The target is a bacterial YchJ-like middle NTF2-like domain-containing protein.

Target sequence: MRCPCSSGLPYAECCGPVHDGARLAPTAEALMRSRYAAFALRRTDWLLASWDAATRPASIEPGDERWIGLEIEATEAGGPFDREGVVTFRASYVEDGERFVVHERSRFRRTDAWRYVDGVQLG

Starting nanobody (VHH), numbered sequentially along the chain: EVQLVESGGGLVQPGGSLTLSCAASGFTFSGNIMAWYRQAPGKKRELVAFITSGGRTDYMDSVKGRFTISRDNAKNSVYLQMNSLRAEDTAVYYCAAKSPLSGFSSWGQGTLVTVSS

Here is the predicted structure of the unmutated complex.
């Protein structure tokens, strides 16, 4: 299975090991890709586990969105030795046969592992 | 940046109607779930209705059949038609936008609806 995160790699060689706990995401971008893949696979367990405790919602209800692509546009810091990172991306999905795009700038923080903090929507 | 501006609130008698509007800017409106929340004095903010990008809607039980949410992607706007208003509907109403990928919402400043004799 090709990884839903649009990396071009097989899932088993990309986000799969991250979802299974065999590997930590090494960068903010890798965490972002793992979270996108979790949305596409409806892995709410990973979405909650990879969320900063201070900003985490009580629960996540998956919608009807069928995710069809992710484009990473930019990163700010978020490297293997950084403690903070920002990822700007566009994500595409289909609902009722119509295509939609989400454009976001998301913040990440690393303590023992990279976690999603929050973000803002872009135009 | 993201802006959500509500309008249309006011004083209305029980049984009356109001239409709330929310004008959005600064983000990709069509890709977002839009919602109305309300908060009465001393109460927690509660979800009233939402509408997905594809137009699917849902409502809290107490407003079903009385309220209708709609959106106009060409005008970057979302609406709440409120009919058969009751005193219990008195609250500040907030427009919210939520990305399907994130757990955060962007909020407006709110518009006050008062239902009173």
């Amino acid at each position: 299975m090709r990884c839903p995160c649009s990396s071009g790699l097989p899932y088993a060689e990309c986000c799969g090991p991250v979802h299974d706990g065999a590997r930590l995401a090494p960068t903010a971008e890798a965490l972002m890709r793992s979270r996108y893949a979790a949305f596409a696979l409806r892995r709410t367990d990973w979405l909650l586990a990879s969320w900063d405790a201070a900003t985490r919602p009580a629960s996540i209800e998956p919608g009807d969105e069928r995710w069809i692509g992710l484009e990473i546009e930019a990163t700010e810091a978020g490297g293997p030795f950084d403690r903070e990172g920002v990822v700007t991306f566009r994500a595409s999905y289909v609902e009722d046969g119509e295509r939609f795009v989400v454009h976001e700038r998301s913040r990440f923080r690393r303590t023992d592992a990279w976690r999603y903090v929050d973000g803002v929507q872009l135009g | 940046e993201v802006q959500l501006v509500e309008s249309g609130g006011g004083l209305v008698q029980p049984g009356g109607s109001l239409t709330l509007s929310c004008a959005a800017s600064g983000f990709t409106f069509s890709g977002n779930i839009m919602a109305w929340y309300r908060q009465a004095p001393g109460k927690k903010r509660e979800l009233v209705a939402f509408i997905t990008s594809g137009g699917r809607t849902d409502y809290m039980d107490s407003v079903k059949g009385r309220f209708t949410i709609s959106r106009d992607n060409a005008k970057n706007s979302v609406y709440l038609q409120m009919n058969s208003l009751r005193a219990e509907d008195t609250a500040v109403y907030y427009c919210a936008a939520k990305s399907p990928l994130s757990g955060f919402s962007s909020w407006g400043q709110g518009t006050l609806v008062t239902v009173s004799s």

All structures and outcomes described here are computed predictions, and none has been measured.

## Variant 1

Phe27Tyr and Ser53Thr together are expected to weaken the complex greatly. In the starting binder, Phe27 of CDR1 rests against target Gln121, while Ser53 of CDR2 hydrogen-bonds to target Tyr93 and contacts Phe100. The replacements add only a hydroxyl and a methyl group, yet the variant cannot be placed reliably on the target. Neither can be blamed individually, and the starting design remains the parent sequence.

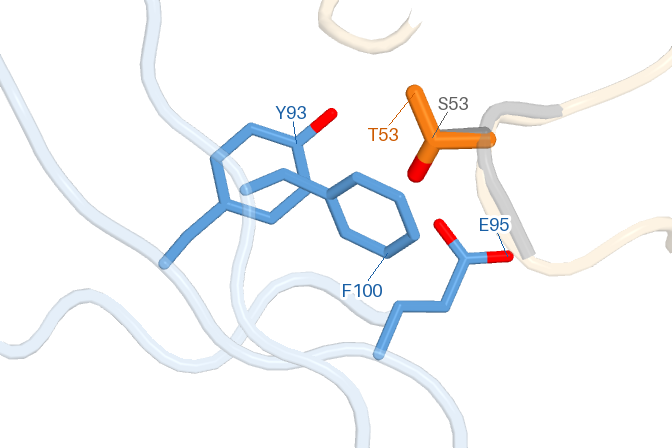
Ser53Thr overlaid on the parent pose near target Tyr93, Glu95 and Phe100, with the old side chain in gray, the new one in orange and target residues in blue. Each close-up shows one of several predicted models, with close polar atoms joined by dashes; the text follows the consensus of the predictions, so the two can differ.

## Variant 2

The predicted outcome of Arg56Tyr with Ser99Thr is a less stable complex. Binder Arg56 in CDR2 forms a salt bridge with target Asp64, whereas the uncharged tyrosine finds no lasting partner. In CDR3, Ser99 hydrogen-bonds to target Glu104, but threonine only grazes target Trp51, and the binder sits differently. Losing two polar anchors plausibly accounts for the result. The parent sequence is kept.

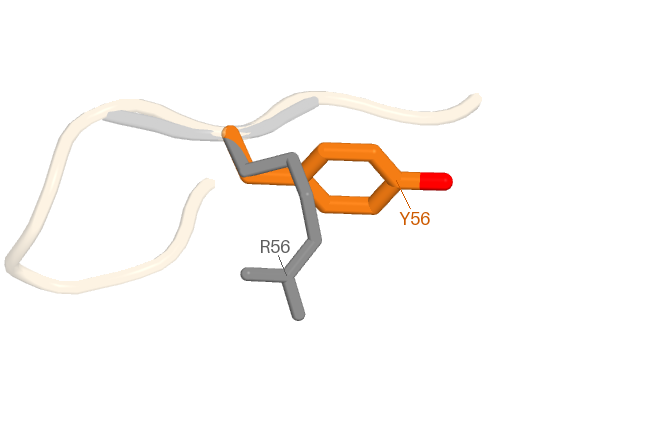
Arg56Tyr, with the parent binder superimposed on the variant's pose.

## Variant 3

The model suggests that Phe27His leaves affinity for the target far lower than before. The phenyl ring lies against target Gln121, and with histidine no dependable binding mode emerges. This CDR1 position may need a nonpolar ring, either for that contact or to support its own loop. Phe27 stays.

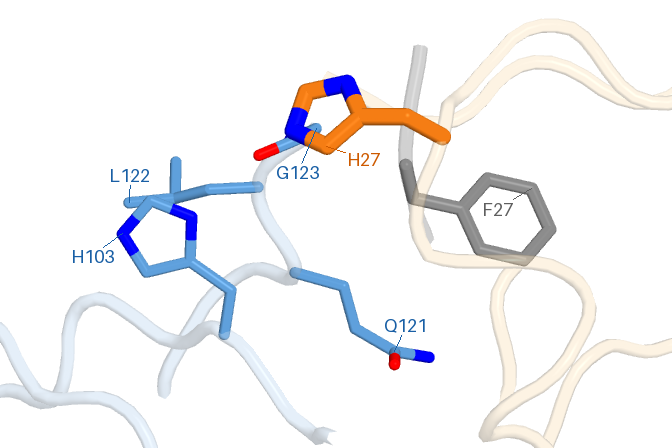
Phe27His overlaid on the parent pose, with target His103, Gln121, Leu122 and Gly123.

## Variant 4

Arg56Lys with Phe104Thr is expected to strengthen the complex. Binder Lys56 preserves the salt bridge to target Asp64, though not arginine's packing against it. In CDR3, Phe104 covers target Gly119, Val120 and Gln121, while the smaller threonine only brushes Tyr116 and Gly119. Binder Asn32 gains packing against target Gln121. The lighter contacts at the replaced sites do not explain the improvement, although removing the ring may let neighboring residues settle. Both replacements enter the parent sequence.

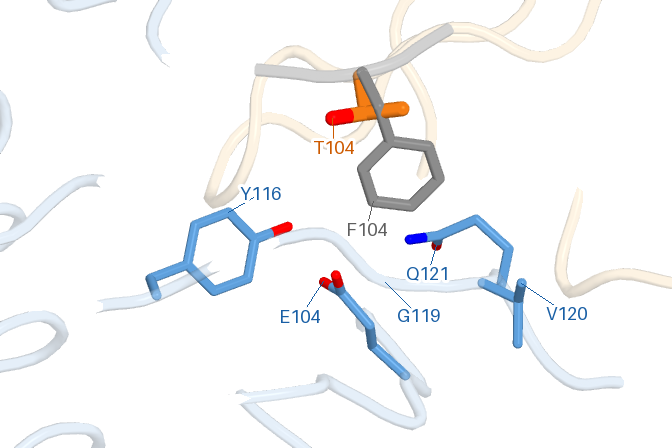
Phe104Thr with target Glu104, Tyr116, Gly119, Val120 and Gln121.

## Variant 5

Thr52Asn combined with Leu101Trp strongly destabilizes the modelled complex. Binder Thr52 in CDR2 hydrogen-bonds to target Glu95, and Leu101 in CDR3 nestles among target Phe39, Trp67, Phe89 and Val102. The variant has no well-defined placement. Tryptophan may be too large for this hydrophobic pocket, but its effect cannot be separated from that of Thr52Asn. Neither is retained.

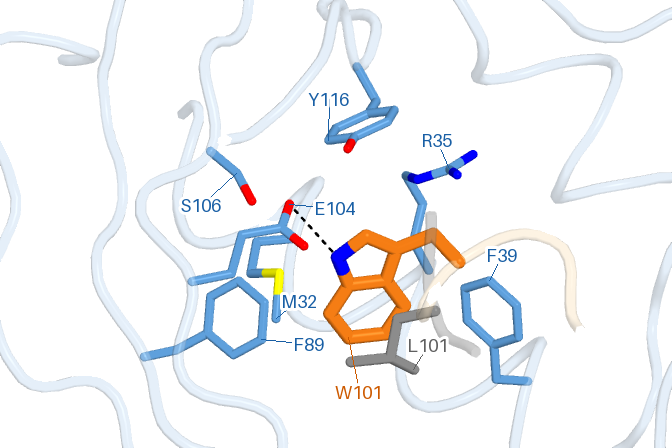
Leu101Trp with target residues including Met32, Phe39, Phe89 and Tyr116.

## Variant 6

With Ser53Ile and Ser99Asn, predicted affinity falls far below that of the parent sequence. The binder's two serines hydrogen-bond to target Tyr93 and Glu104, respectively, and Ser53 also lies against target Tyr93 and Phe100. Isoleucine removes one hydroxyl, and asparagine exchanges the other for a larger amide. Both could disturb closely fitted sites, but the pose is too uncertain to show how. The serines stay.

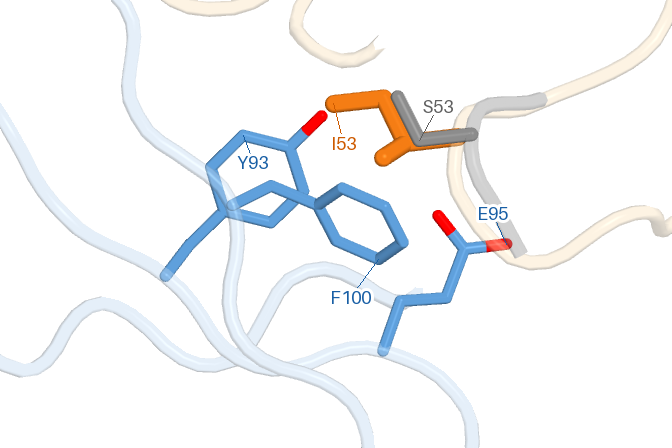
Ser53Ile overlaid on the parent pose, with target Tyr93, Glu95 and Phe100.

## Variant 7

Ser53Pro with Lys56Arg is expected to weaken the complex. Proline keeps the contact with target Phe100 but cannot supply serine's hydrogen bond to Tyr93, and binder Asn32 loses its packing against target Gln121. Arginine forms salt bridges with both Asp64 and Asp96 of the target, which apparently does not make up for these losses. The parent sequence is unchanged.

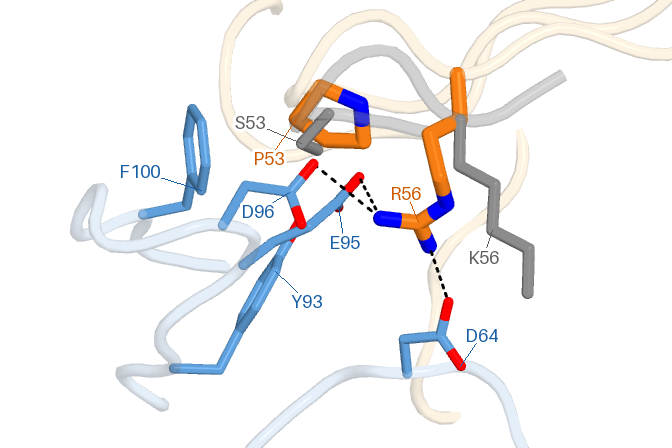
Ser53Pro and Lys56Arg with target Asp64, Tyr93, Glu95, Asp96 and Phe100.

## Variant 8

The computed outcome of Ser99Gly is a much less stable complex. Glycine removes the CDR3 hydroxyl that bonds to target Glu104, and the binder no longer docks convincingly. The missing bond is a likely cause, and greater backbone freedom may also loosen the loop that presents binder Pro100 and Leu101. Ser99 is retained.

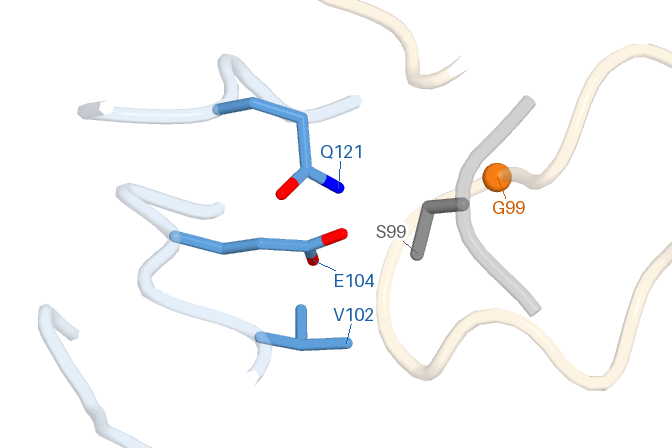
Ser99Gly with target Val102, Glu104 and Gln121.

## Variant 9

The model suggests that Gly26Leu with Thr52Tyr leaves affinity much lower. Leucine in CDR1, like glycine, only skims the target's C-terminal residues, and Tyr52 fails to reproduce threonine's hydrogen bond to target Glu95. Binder Thr28 also loses its backbone pairing with target Leu122, while binder Ser30 gains contact with target Phe100. The added bulk appears to cost specific bonds for little return, and both replacements are dropped.

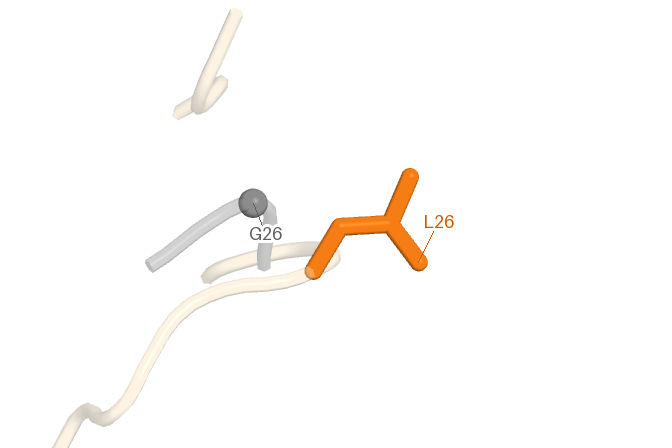
Close-up of Gly26Leu in the binder.

## Variant 10

Gly26Asn and Ser53Met are expected to weaken the complex severely. In the parent sequence, Gly26 lightly touches target Gln121 through Gly123, and Ser53 sits against target Tyr93 and Phe100, hydrogen-bonding to the former. Methionine is longer and lacks the hydroxyl, but no trustworthy pose is available to show which replacement does the damage. Neither is carried forward.

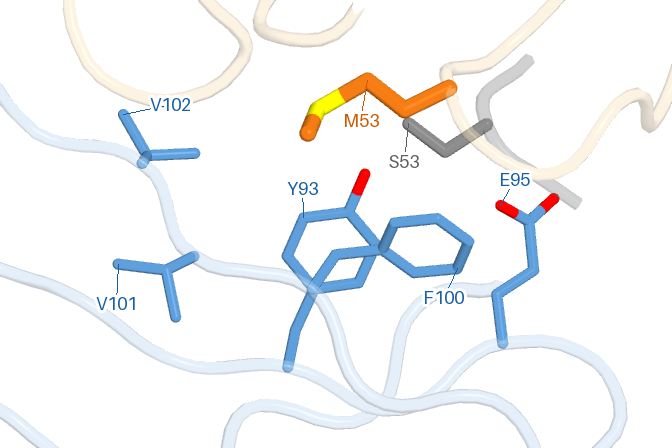
Ser53Met with target Tyr93, Glu95, Phe100, Val101 and Val102.

## Variant 11

Asn32Tyr stabilizes the predicted complex. This CDR1 asparagine engages only target Gln121. Tyrosine spreads over target Val102, Glu104 and Gln121, and hydrogen-bonds to Glu104 and the His103 backbone. A ring tipped with a hydroxyl seems well matched to this stretch of strand, which offers both packing surface and polar partners.

Nearby, binder Gly26 gains a backbone bond to target Gly123, and binder Thr28 contacts that residue and trades a hydrogen bond to the target's Leu122 backbone for one to the Val101 backbone. Binder Ser53 loses its packing against target Tyr93. Tyr32 joins the parent sequence.

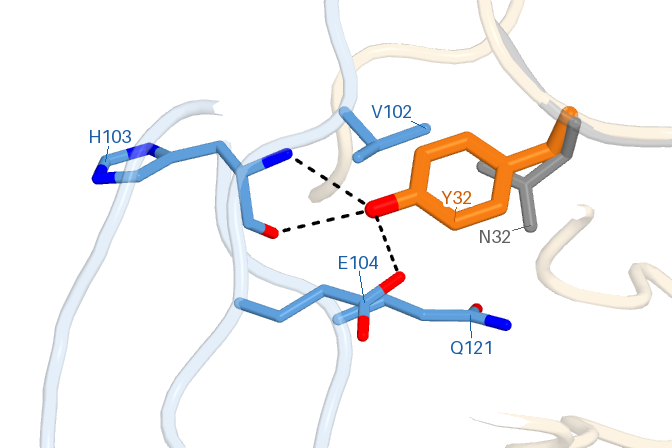
Asn32Tyr with target Val102, His103, Glu104 and Gln121.

## Variant 12

The model suggests that Ser53Gly with Lys56Arg leaves affinity about where it was. Glycine gives up the hydrogen bond to target Tyr93 and only grazes Tyr93, Glu95 and Phe100, while arginine maintains the salt bridge to target Asp64. The serine hydroxyl therefore looks dispensable in this combination, and small size may matter more at binder position 53. The parent sequence keeps Ser53 and Lys56.

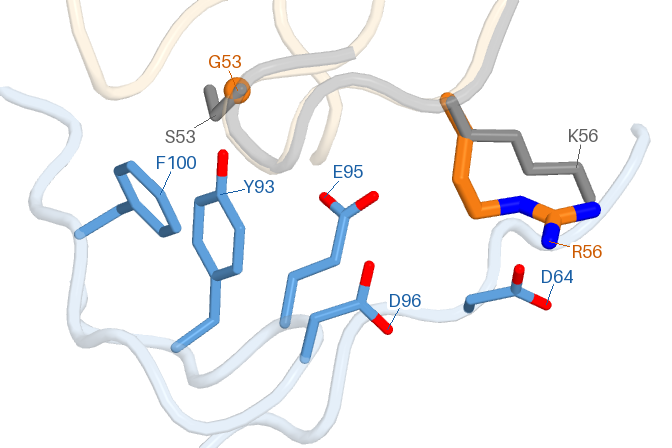
Ser53Gly and Lys56Arg with target Asp64, Tyr93, Glu95, Asp96 and Phe100.

## Variant 13

Lys56Glu is expected to weaken the complex. Reversing the charge removes the salt bridge to target Asp64 and places a carboxylate near target Asp96. Binder Ser102 also loses its backbone bond and packing with target Tyr116, although binder Thr104 gains a hydrogen bond to that residue. The acidic patch appears to favor a positive partner, and Lys56 stays.

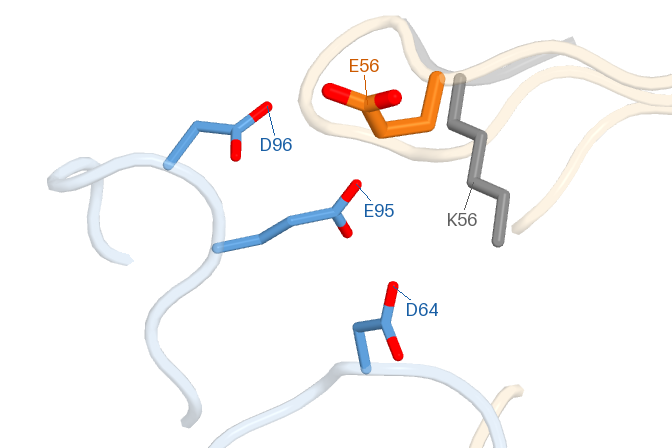
Lys56Glu with target Asp64, Glu95 and Asp96.

## Variant 14

The predicted outcome of Ser53Met with Gly54Asn is a greatly destabilized complex. In the parent sequence, Ser53 bonds to target Tyr93 and the Gly54 backbone bonds to target Glu95. With both residues enlarged, the binder finds no reliable position. Crowding or a reshaped CDR2 turn could be responsible, and the pair is discarded.

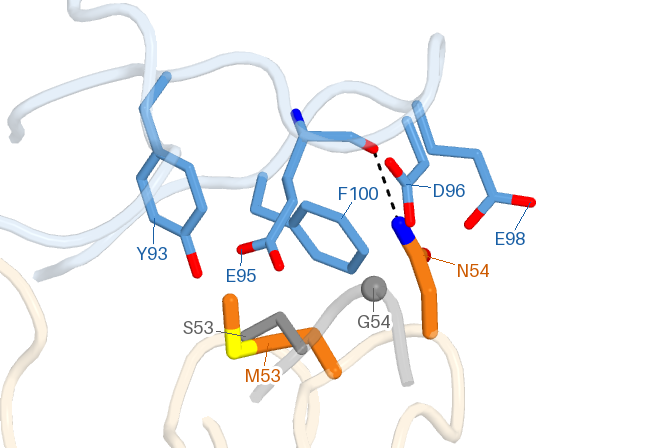
Ser53Met and Gly54Asn with target Tyr93, Glu95, Asp96, Glu98 and Phe100.

## Variant 15

Ser53Glu with Ser102Gln leaves modelled affinity far lower than before. Binder Glu53 still engages target Tyr93 and Phe100, but brings negative charge close to target Glu95, which loses its bond to the binder's Gly54 backbone. In CDR3, Gln102 exchanges serine's hydrogen bonds with target Glu104 and Tyr116 for one with Arg35, and lies against Met32, Phe39 and Tyr116. Binder Thr28 also loses contacts with target Val101 and Gly123. Repulsion and broken bonds probably outweigh the new packing. Neither replacement is kept.

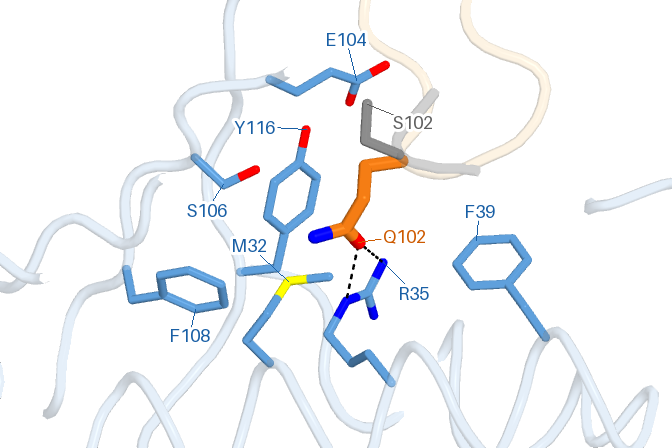
Ser102Gln with target residues including Met32, Arg35, Phe39, Glu104 and Tyr116.

## Variant 16

Tyr32Thr with Gly103Trp is expected to weaken the complex greatly. Of tyrosine's contacts, threonine retains only the packing against target Gln121. In CDR3, Gly103 grazes target Trp51, and tryptophan merely brushes Ile60 and Glu61. Binder Val2, Gly26 and Thr28 lose contacts, while binder Ser99 and Leu101 gain some packing. Loss of the Tyr32 network is a plausible cause, though tryptophan may contribute. The parent sequence stands.

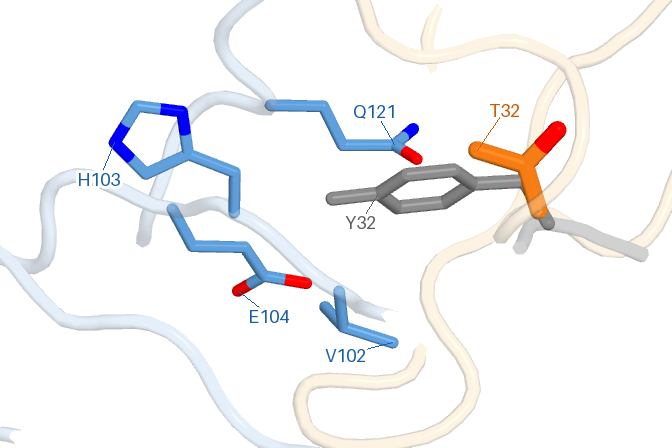
Tyr32Thr with target Val102, His103, Glu104 and Gln121.

## Variant 17

Phe27Asn with Gly31Leu sharply destabilizes the computed complex. Asparagine removes the ring that meets target Gln121, and leucine adds bulk where the CDR1 backbone bonds to target Tyr93. No credible pose remains. The result agrees with the sensitivity of binder position 27 in variant 3, but does not establish the effect of Gly31Leu alone. Both are set aside.

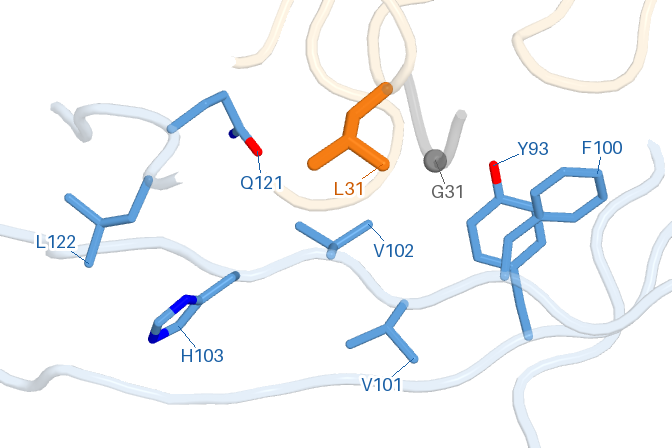
Gly31Leu with target residues including Tyr93, Phe100, Val101 and Val102.

## Variant 18

The model suggests that Gly103Tyr with Thr104Ala leaves affinity higher than before. Where glycine scarcely reaches target Trp51, tyrosine lies against Trp51, Pro57 and Ile60 and hydrogen-bonds to the Glu61 backbone. Binder Ala104 keeps threonine's contact with target Gly119 and adds a bond from its own backbone to target Gln121. The ring seems to occupy a largely unused hydrophobic patch, although either replacement could supply the gain. Both are adopted.

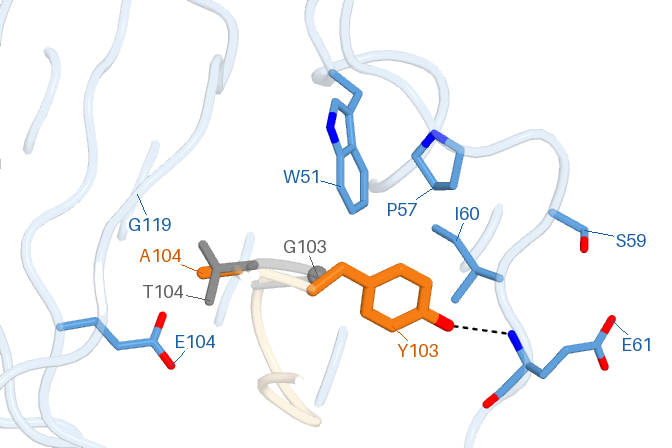
Gly103Tyr and Thr104Ala with target residues including Trp51, Pro57, Ile60, Glu61 and Gly119.

## Resulting design and target preferences

Variant 18 is the best design overall and is predicted to bind far better than the start. It carries Asn32Tyr, Arg56Lys, Gly103Tyr and Phe104Ala, the last by way of threonine.

Final sequence: EVQLVESGGGLVQPGGSLTLSCAASGFTFSGYIMAWYRQAPGKKRELVAFITSGGKTDYMDSVKGRFTISRDNAKNSVYLQMNSLRAEDTAVYYCAAKSPLSYASSWGQGTLVTVSS

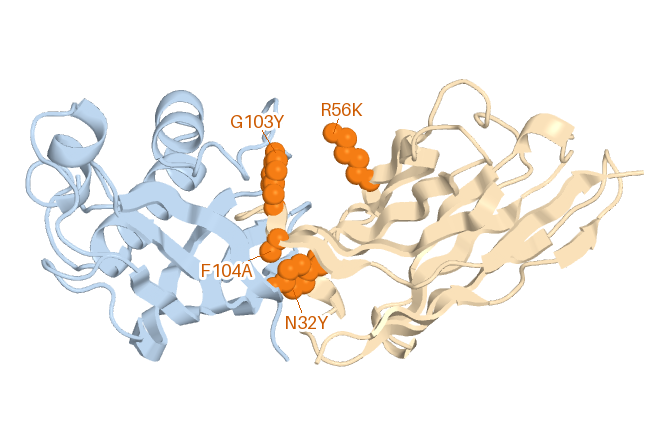
The final complex, with the target in pale blue, the binder in pale orange and side chains that differ from the start as orange spheres.

The predictions favor a CDR3 that combines hydrophobic packing with short polar anchors. Binder Pro100 meets target Glu65, Trp67, Tyr93 and Val102, and binder Leu101 sits among target Tyr36, Phe39, Trp67 and Phe89. The flanking binder serines, Ser99 and Ser102, bond to target Glu104. Tyrosines that both pack and hydrogen-bond extend the interface at binder positions 32 and 103, the first supported by a single replacement and the second only together with the small Ala104.

Elsewhere on the binder, the predictions favor Phe27 against target Gln121, a compact Thr52, Ser53 and Gly54 turn beside target Tyr93 and Glu95, and a positive charge at position 56 facing target Asp64. They most directly disfavor histidine at binder position 27, glutamate at 56 and glycine at 99. Larger side chains at binder positions 26, 31, 52 to 54, 99, 101 and 102 also look best avoided, although that evidence comes only from paired replacements.